How does a small protein hold on to a surface that mixes exposed backbone, greasy side chains and charged groups? Each has to give up some water when a partner arrives, and each needs something different in return. That is the problem posed by this site on a putative restriction endonuclease domain-containing protein from Streptomycetaceae.

The target sequence: MSVAVTEHSGPWTVEDVLALPEDTHHRIELVGGALLMSPNPGVPHQRASSRLWALLDAAITAASAPFEVLEAVNVIVPDGLLIPDLVVADAVAAAEAGTTLSAHDIVVAIEIASPSTRVADKKMKPSLYAAAGIPHYWRLELEPAPRLYLGHLERGLYVDRLIQVGETTALTDPFPLNIDPARLRR

The starting design, a 64-residue minibinder: SFPAAYLAINLRAPRGRRRYRRIRRAVREEGVPPSKLQPRGHQAYLDLFIDSRRFFEQLHEILR

The predicted pose of the binder on its target:
Amino acid sequence: MSVAVTEHSGPWTVEDVLALPEDTHHRIELVGGALLMSPNPGVPHQRASSRLWALLDAAITAASAPFEVLEAVNVIVPDGLLIPDLVVADAVAAAEAGTTLSAHDIVVAIEIASPSTRVADKKMKPSLYAAAGIPHYWRLELEPAPRLYLGHLERGLYVDRLIQVGETTALTDPFPLNIDPARLRR
Amino acid sequence: SFPAAYLAINLRAPRGRRRYRRIRRAVREEGVPPSKLQPRGHQAYLDLFIDSRRFFEQLHEILR
């Protein structure tokens, strides 16, 4: 744990987090004045992220949808600053963005499970993204088998649709996409 | 084994000591070992390994 974090006095703000020295060992998010420190992910997580990015990018391009898929961007939310593994954002907002995007411009937030982040992704992140008004929250679980939980925001909570290996699912919202979770793991 | 994610909770923020006491109570009630919540400097560090919806609902309310 760094001296900068340990000796920080006063409430943590978005500006404080963005001003922290680079941390090559953790991803740092802000939740209601507390820092959420997540270790860097392993190879299976990074592979899944890269493959999902490619599938989303291809589908967005094919549909001429007004979106851009991005990796690990800073998203400003009411309770602080989150860094989803992937986002699908409004393309105009993404083109104009500097270091952060507003949650208002995010259509899909995506978290890919790893052993170190699984609890936060499942138990904490849904309410944070829902409070930010993000229409879709997707979770990709990799163990024991790849499966995708497609959350759609309804009355302040995500209602999940589970997609398992061997199910090719045709989505139309927020854009046309065919996906089988088997493609996201070796 | 993989390292756990953790929270750094500011003890010197307004209501920081109250937040810490509430989190400590919630940690104790869930049977979490005391070593998983460690004050150090101006922060308290909480390892996030507990898979309990009740605990995380309490935690979210405290951090608001």

Every structure here is predicted, and every binding outcome is computed from those structures rather than measured. Each candidate is built on, and compared with, the current lead, initially the starting design. Residues belong to the binder unless marked as the target's.

Is the F56→S + L59→Y variant expected to bind the target worse? Yes, far worse. In the second helix, F56 rests against target V119, K123 and M124, while L59 only grazes target M124. The candidate has no reliable placement on the target. Replacing a broad ring with small, polar serine probably empties a hydrophobic contact, although the bulkier tyrosine may also contribute.

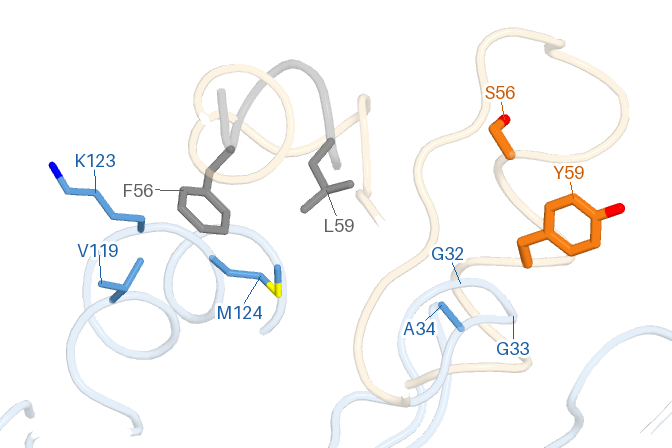
F56→S + L59→Y overlaid on the current lead's pose near target V119, K123 and M124, with old side chains gray, new ones orange and target residues blue. Only one of the repeated predictions is pictured each time, with dashes for its possible hydrogen bonds; the discussion ignores those that don't recur across predictions.

What's the verdict on H42→D? Neutral, with predicted binding about unchanged. The loop residue H42 hydrogen-bonds to the backbone of target T6, E7 and H8, whereas aspartate keeps no lasting contact. Those bonds seem dispensable here, perhaps because water replaces them easily. The mutation is not kept.

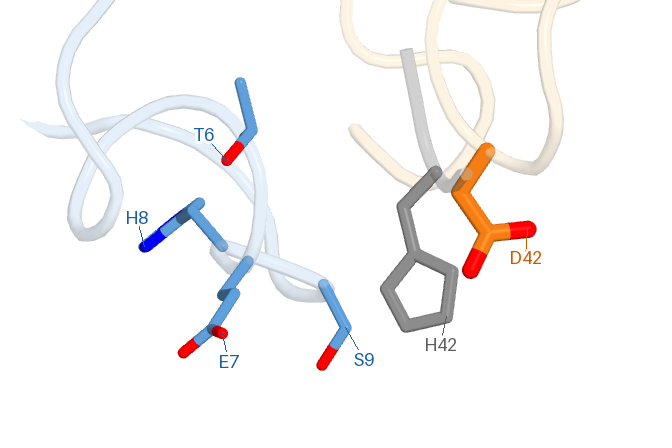
H42→D beside target T6, E7, H8 and S9.

True or false: R40→N + R53→W would boost predicted affinity. False; it falls steeply. R40, in the second strand, brushes target M1 and T6, and R53, in the second helix, brushes target K123. Such light contacts hardly explain why the candidate cannot be confidently positioned. Tryptophan may crowd the interface, or asparagine may weaken the strand.

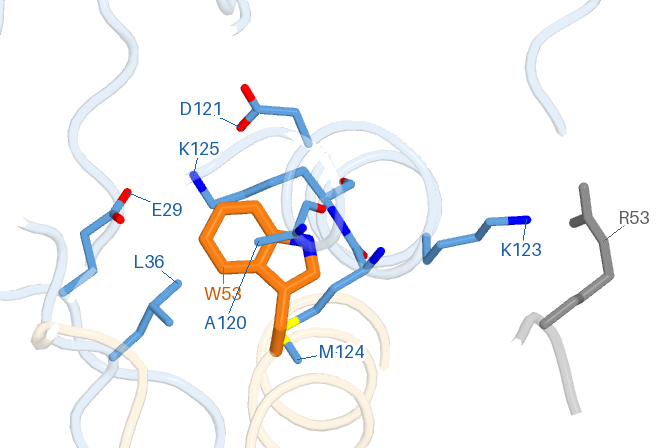
R53→W overlaid on the current lead's pose near target A120, K123 and M124.

Is N10→F + F56→Q predicted to weaken binding? Yes, greatly, and the bound arrangement becomes uncertain. N10, in the first strand, hydrogen-bonds to the backbone of target G10, which a phenylalanine side chain cannot do. Position 56 again trades its ring for a polar group. Both candidates lacking F56 suggest that the ring matters, though neither isolates it.

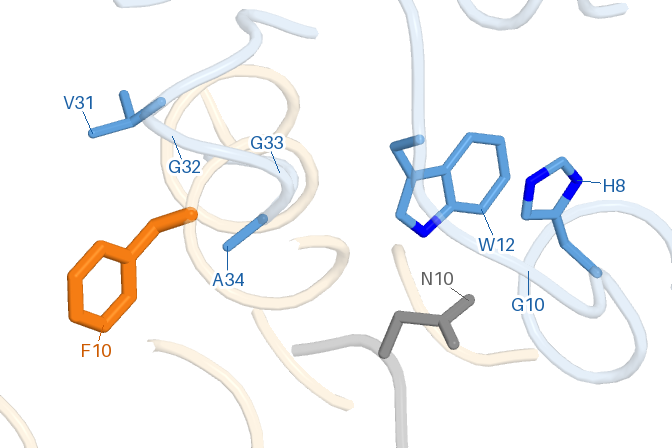
N10→F overlaid on the current lead's pose near target G10, W12 and V31.

What's the verdict on L63→Q? Unfavourable, with much weaker predicted binding. L63, late in the second helix, lies against target A34, and with glutamine no dependable complex emerges. An amide seeks hydrogen bonds that alanine's methyl group cannot supply, so this spot probably needs a nonpolar side chain.

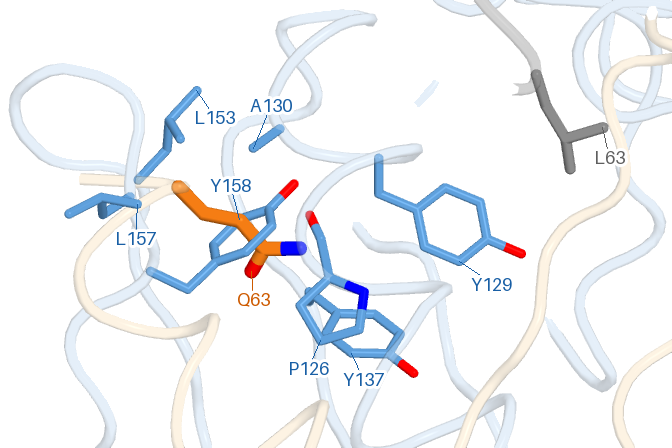
L63→Q overlaid on the current lead's pose, with target P126, Y129 and A130 among the residues drawn.

True or false: F2→V + P14→S would raise modelled affinity. False; it drops sharply, leaving no trustworthy binding geometry. F2, in the opening loop, touches target P115, and P14, in the first helix, meets target P11. Both replacements offer these prolines less nonpolar surface, and serine also loosens the backbone. Either effect could contribute.

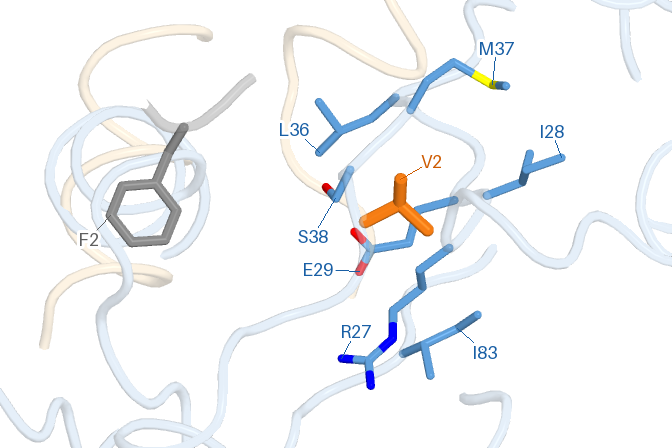
F2→V overlaid on the current lead's pose, with target L36, M37 and S38 among the residues drawn.

Is the L7→Y + F49→I variant expected to bind worse? Yes, by a wide margin. L7, in the first strand, sits against target L36, while the loop residue F49 skims target V119. Tyrosine may be too large or too polar beside that target leucine, but the candidate's placement is uncertain and isoleucine's share is unknown.

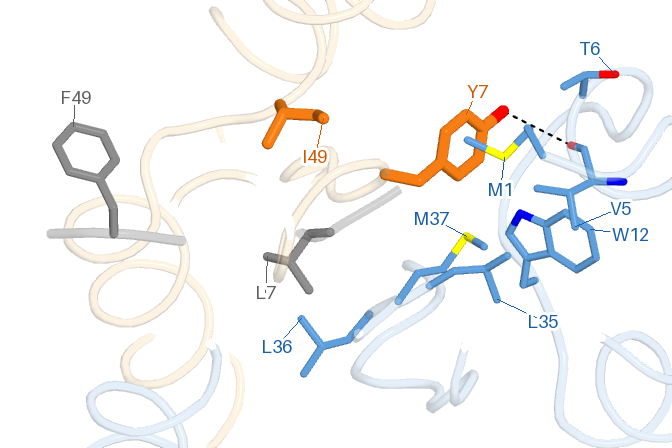
L7→Y + F49→I with target W12, L35, L36 and M37.

What's the verdict on F49→W + D51→K? Unfavourable: predicted binding weakens. D51, in the same loop as F49, forms a salt bridge with target K123. Lysine would turn that attraction into repulsion, and tryptophan adds bulk nearby. Charge reversal is a plausible cause, though there is no reliable structure to confirm it.

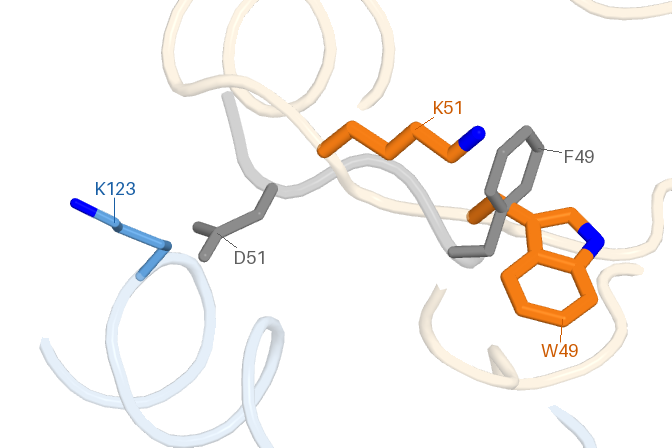
F49→W + D51→K with target K123.

True or false: R53→D would boost predicted affinity. True, it goes up. Arginine makes only glancing contact with the like-charged target K123, whereas aspartate forms a salt bridge with it, the likely source of the gain. Elsewhere, D51 gains a salt bridge with target K122, and L7 and H60 reach target M124, while A8 and L63 lose packing against target L35 and A34, respectively. This candidate becomes the current lead.

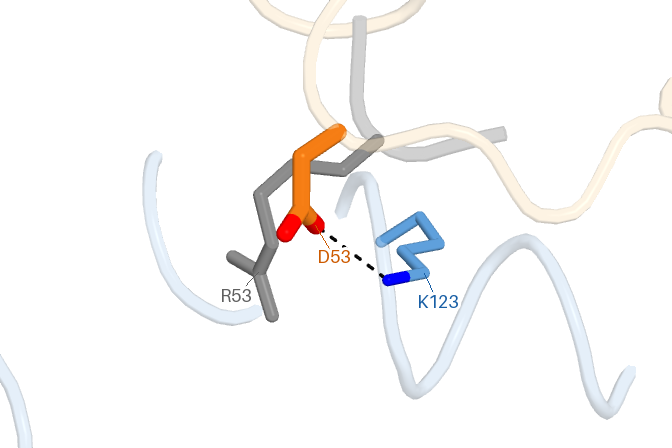
R53→D beside target K123.

Is Y6→D + A8→H predicted to bind worse? Yes, far worse, with no convincing bound position. In the first strand, Y6 and A8 pair backbone to backbone with target M37 and L35, and the tyrosine ring nestles among target M1, H26 and M37. Aspartate removes that ring and suits strands poorly, while histidine adds bulk, so together they may disrupt the pairing.

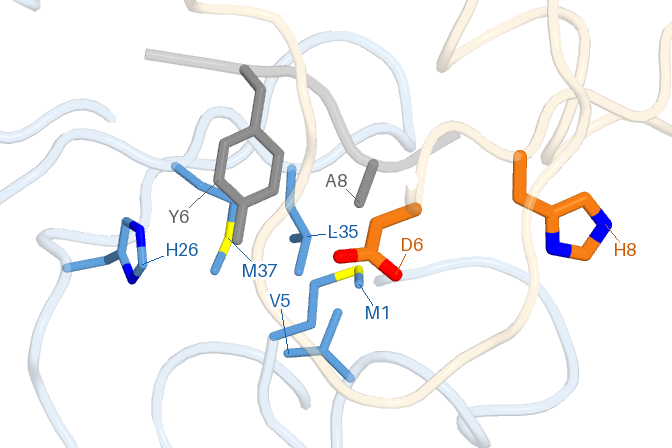
Y6→D + A8→H overlaid on the current lead's pose near target M1, H26, L35 and M37.

What's the verdict on A4→G + R64→K? Favourable: predicted binding improves. Loop position 4 only grazes target P39 and S116 either way, with glycine also skimming target M37. The terminal lysine brushes target D79, where arginine has no stable partner. F49 settles against target V119, while F2, P3 and N10 lose packing contacts. Glycine's flexibility may help, but the contacts do not clearly explain the gain. Both mutations join the current lead.

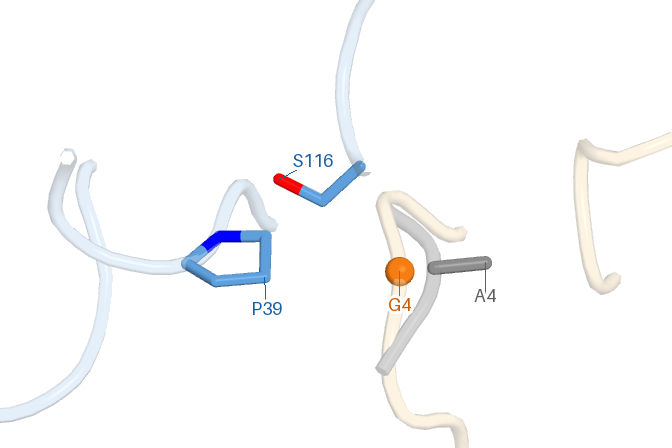
A4→G beside target P39 and S116.

True or false: L63→N would increase computed affinity. False; it plunges. In the current lead, L63 only lightly touches target V31, G32, A34 and M124, and asparagine actually sits more snugly against target V31. Contact alone therefore misleads. As with glutamine, a polar amide probably suits these greasy surroundings poorly, and it may also unsettle the binder's helix.

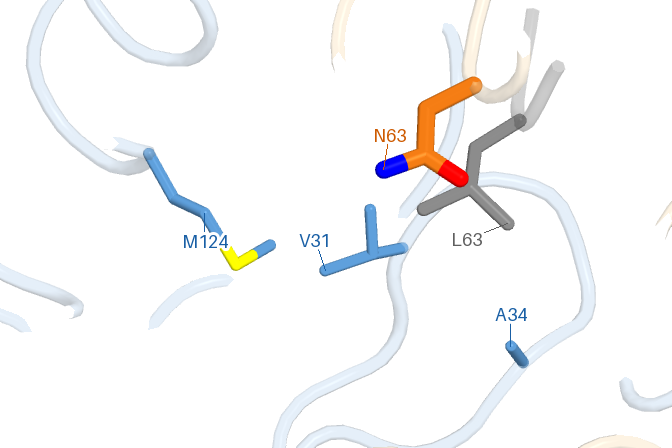
L63→N among target V31, A34 and M124.

Is the G4→S + Y45→F variant expected to bind worse? Yes, worse. Serine keeps glycine's faint contacts. In the third strand, Y45 leans on target M1, and phenylalanine extends this to target V5 and T6. Other packing appears too, but F49 and H60 loosen from target V119 and S127, respectively. These mixed changes leave the cause unclear.

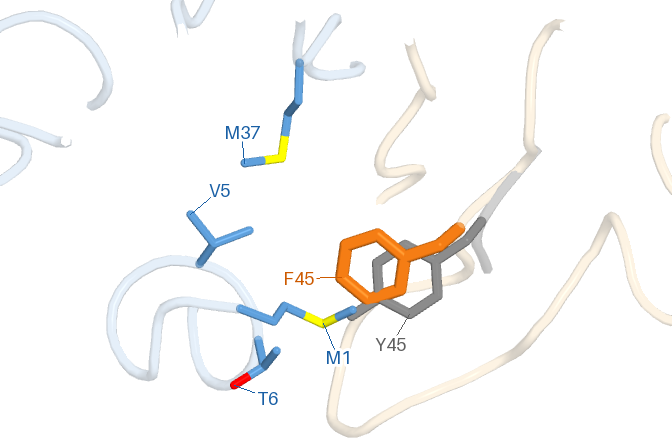
Y45→F near target M1, V5, T6 and M37.

What's the verdict on R19→Q + Q43→N? Favourable, with far stronger predicted binding. Both positions keep their hydrogen bonds to the target's backbone: 19, in the first helix, to target G32, and 43, in the third strand, to target V5. The gains lie elsewhere, as N10 meets target W12 and R15 both touches and hydrogen-bonds to target G32. Shorter side chains may let the binder seat more closely, though neither mutation can be credited alone. This candidate becomes the current lead.

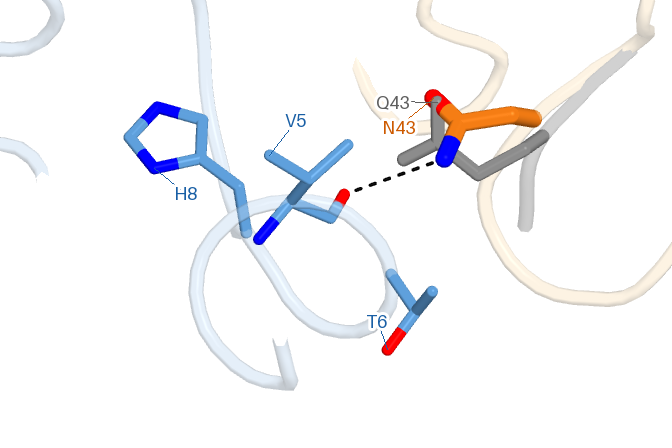
Q43→N beside target V5, T6 and H8.

True or false: A8→V would boost predicted affinity. False; it stays roughly level. Valine preserves the backbone hydrogen bond with target L35 and adds side-chain contact with target L35 and M37, while H42 loses packing against target T6. There appears to be room for a small branched group but little net reward, and A8 stays.

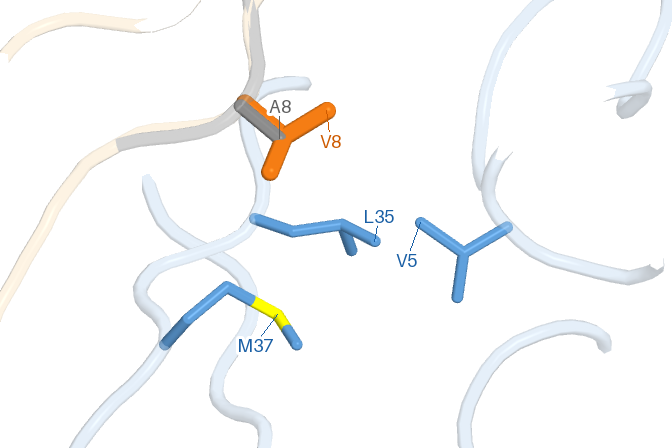
A8→V near target V5, L35 and M37.

Is G4→A + H60→L expected to bind worse? No, about equally. Alanine, like glycine, just skims target P39 and S116. In the second helix, H60 rests on target S127; leucine also reaches target M124 and L128, and L59 closes on target M124. Extra hydrophobic contact might offset losing glycine, or both changes may matter little. Neither is kept.

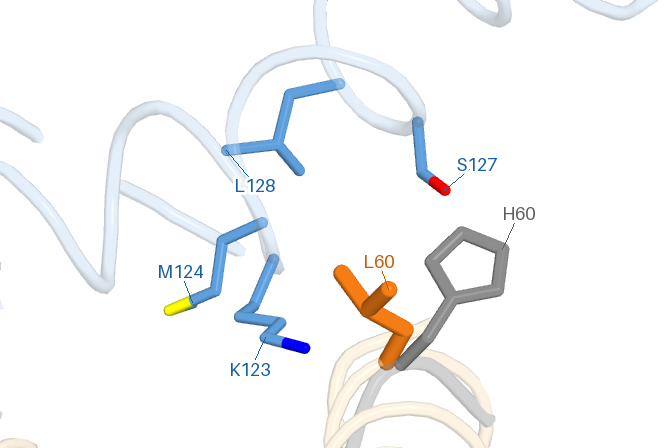
H60→L near target K123, M124, S127 and L128.

The best design overall carries A4→G + R19→Q + Q43→N + R53→D + R64→K and is predicted to bind far better than the starting design, with a confidently modelled interface.

Its sequence: SFPGAYLAINLRAPRGRRQYRRIRRAVREEGVPPSKLQPRGHNAYLDLFIDSDRFFEQLHEILK

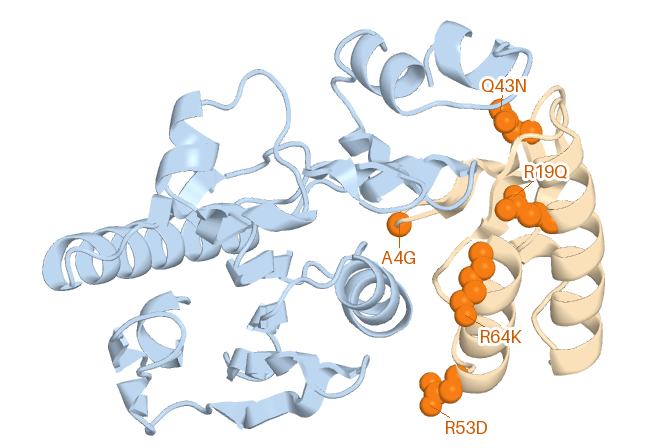
The whole final complex, with the target pale blue, the binder pale orange and side chains that differ from the starting design as orange spheres.

The predictions favour a binder whose first strand pairs with the backbone of target L35 and M37, with an aromatic ring at 6, leucine at 7 and a small nonpolar residue at 8. In the second helix, they favour phenylalanine at 56 against target V119, K123 and M124, and leucine at 63. Target K123 is best met by negative charge, most clearly at 53 and probably at 51. Amides at 10, 19 and 43 suit the target's exposed backbone, with Q19 and N43 favoured as a pair, as are G4 and K64. Positions 42 and 60 appear more tolerant.

The clearest thing to avoid is a polar amide at 63. Paired mutations also warn, less directly, against polar replacements for the rings at 6 and 56, positive charge at 51, bulky aromatics at 7, 10 or 53, and trimming F2 and P14 together.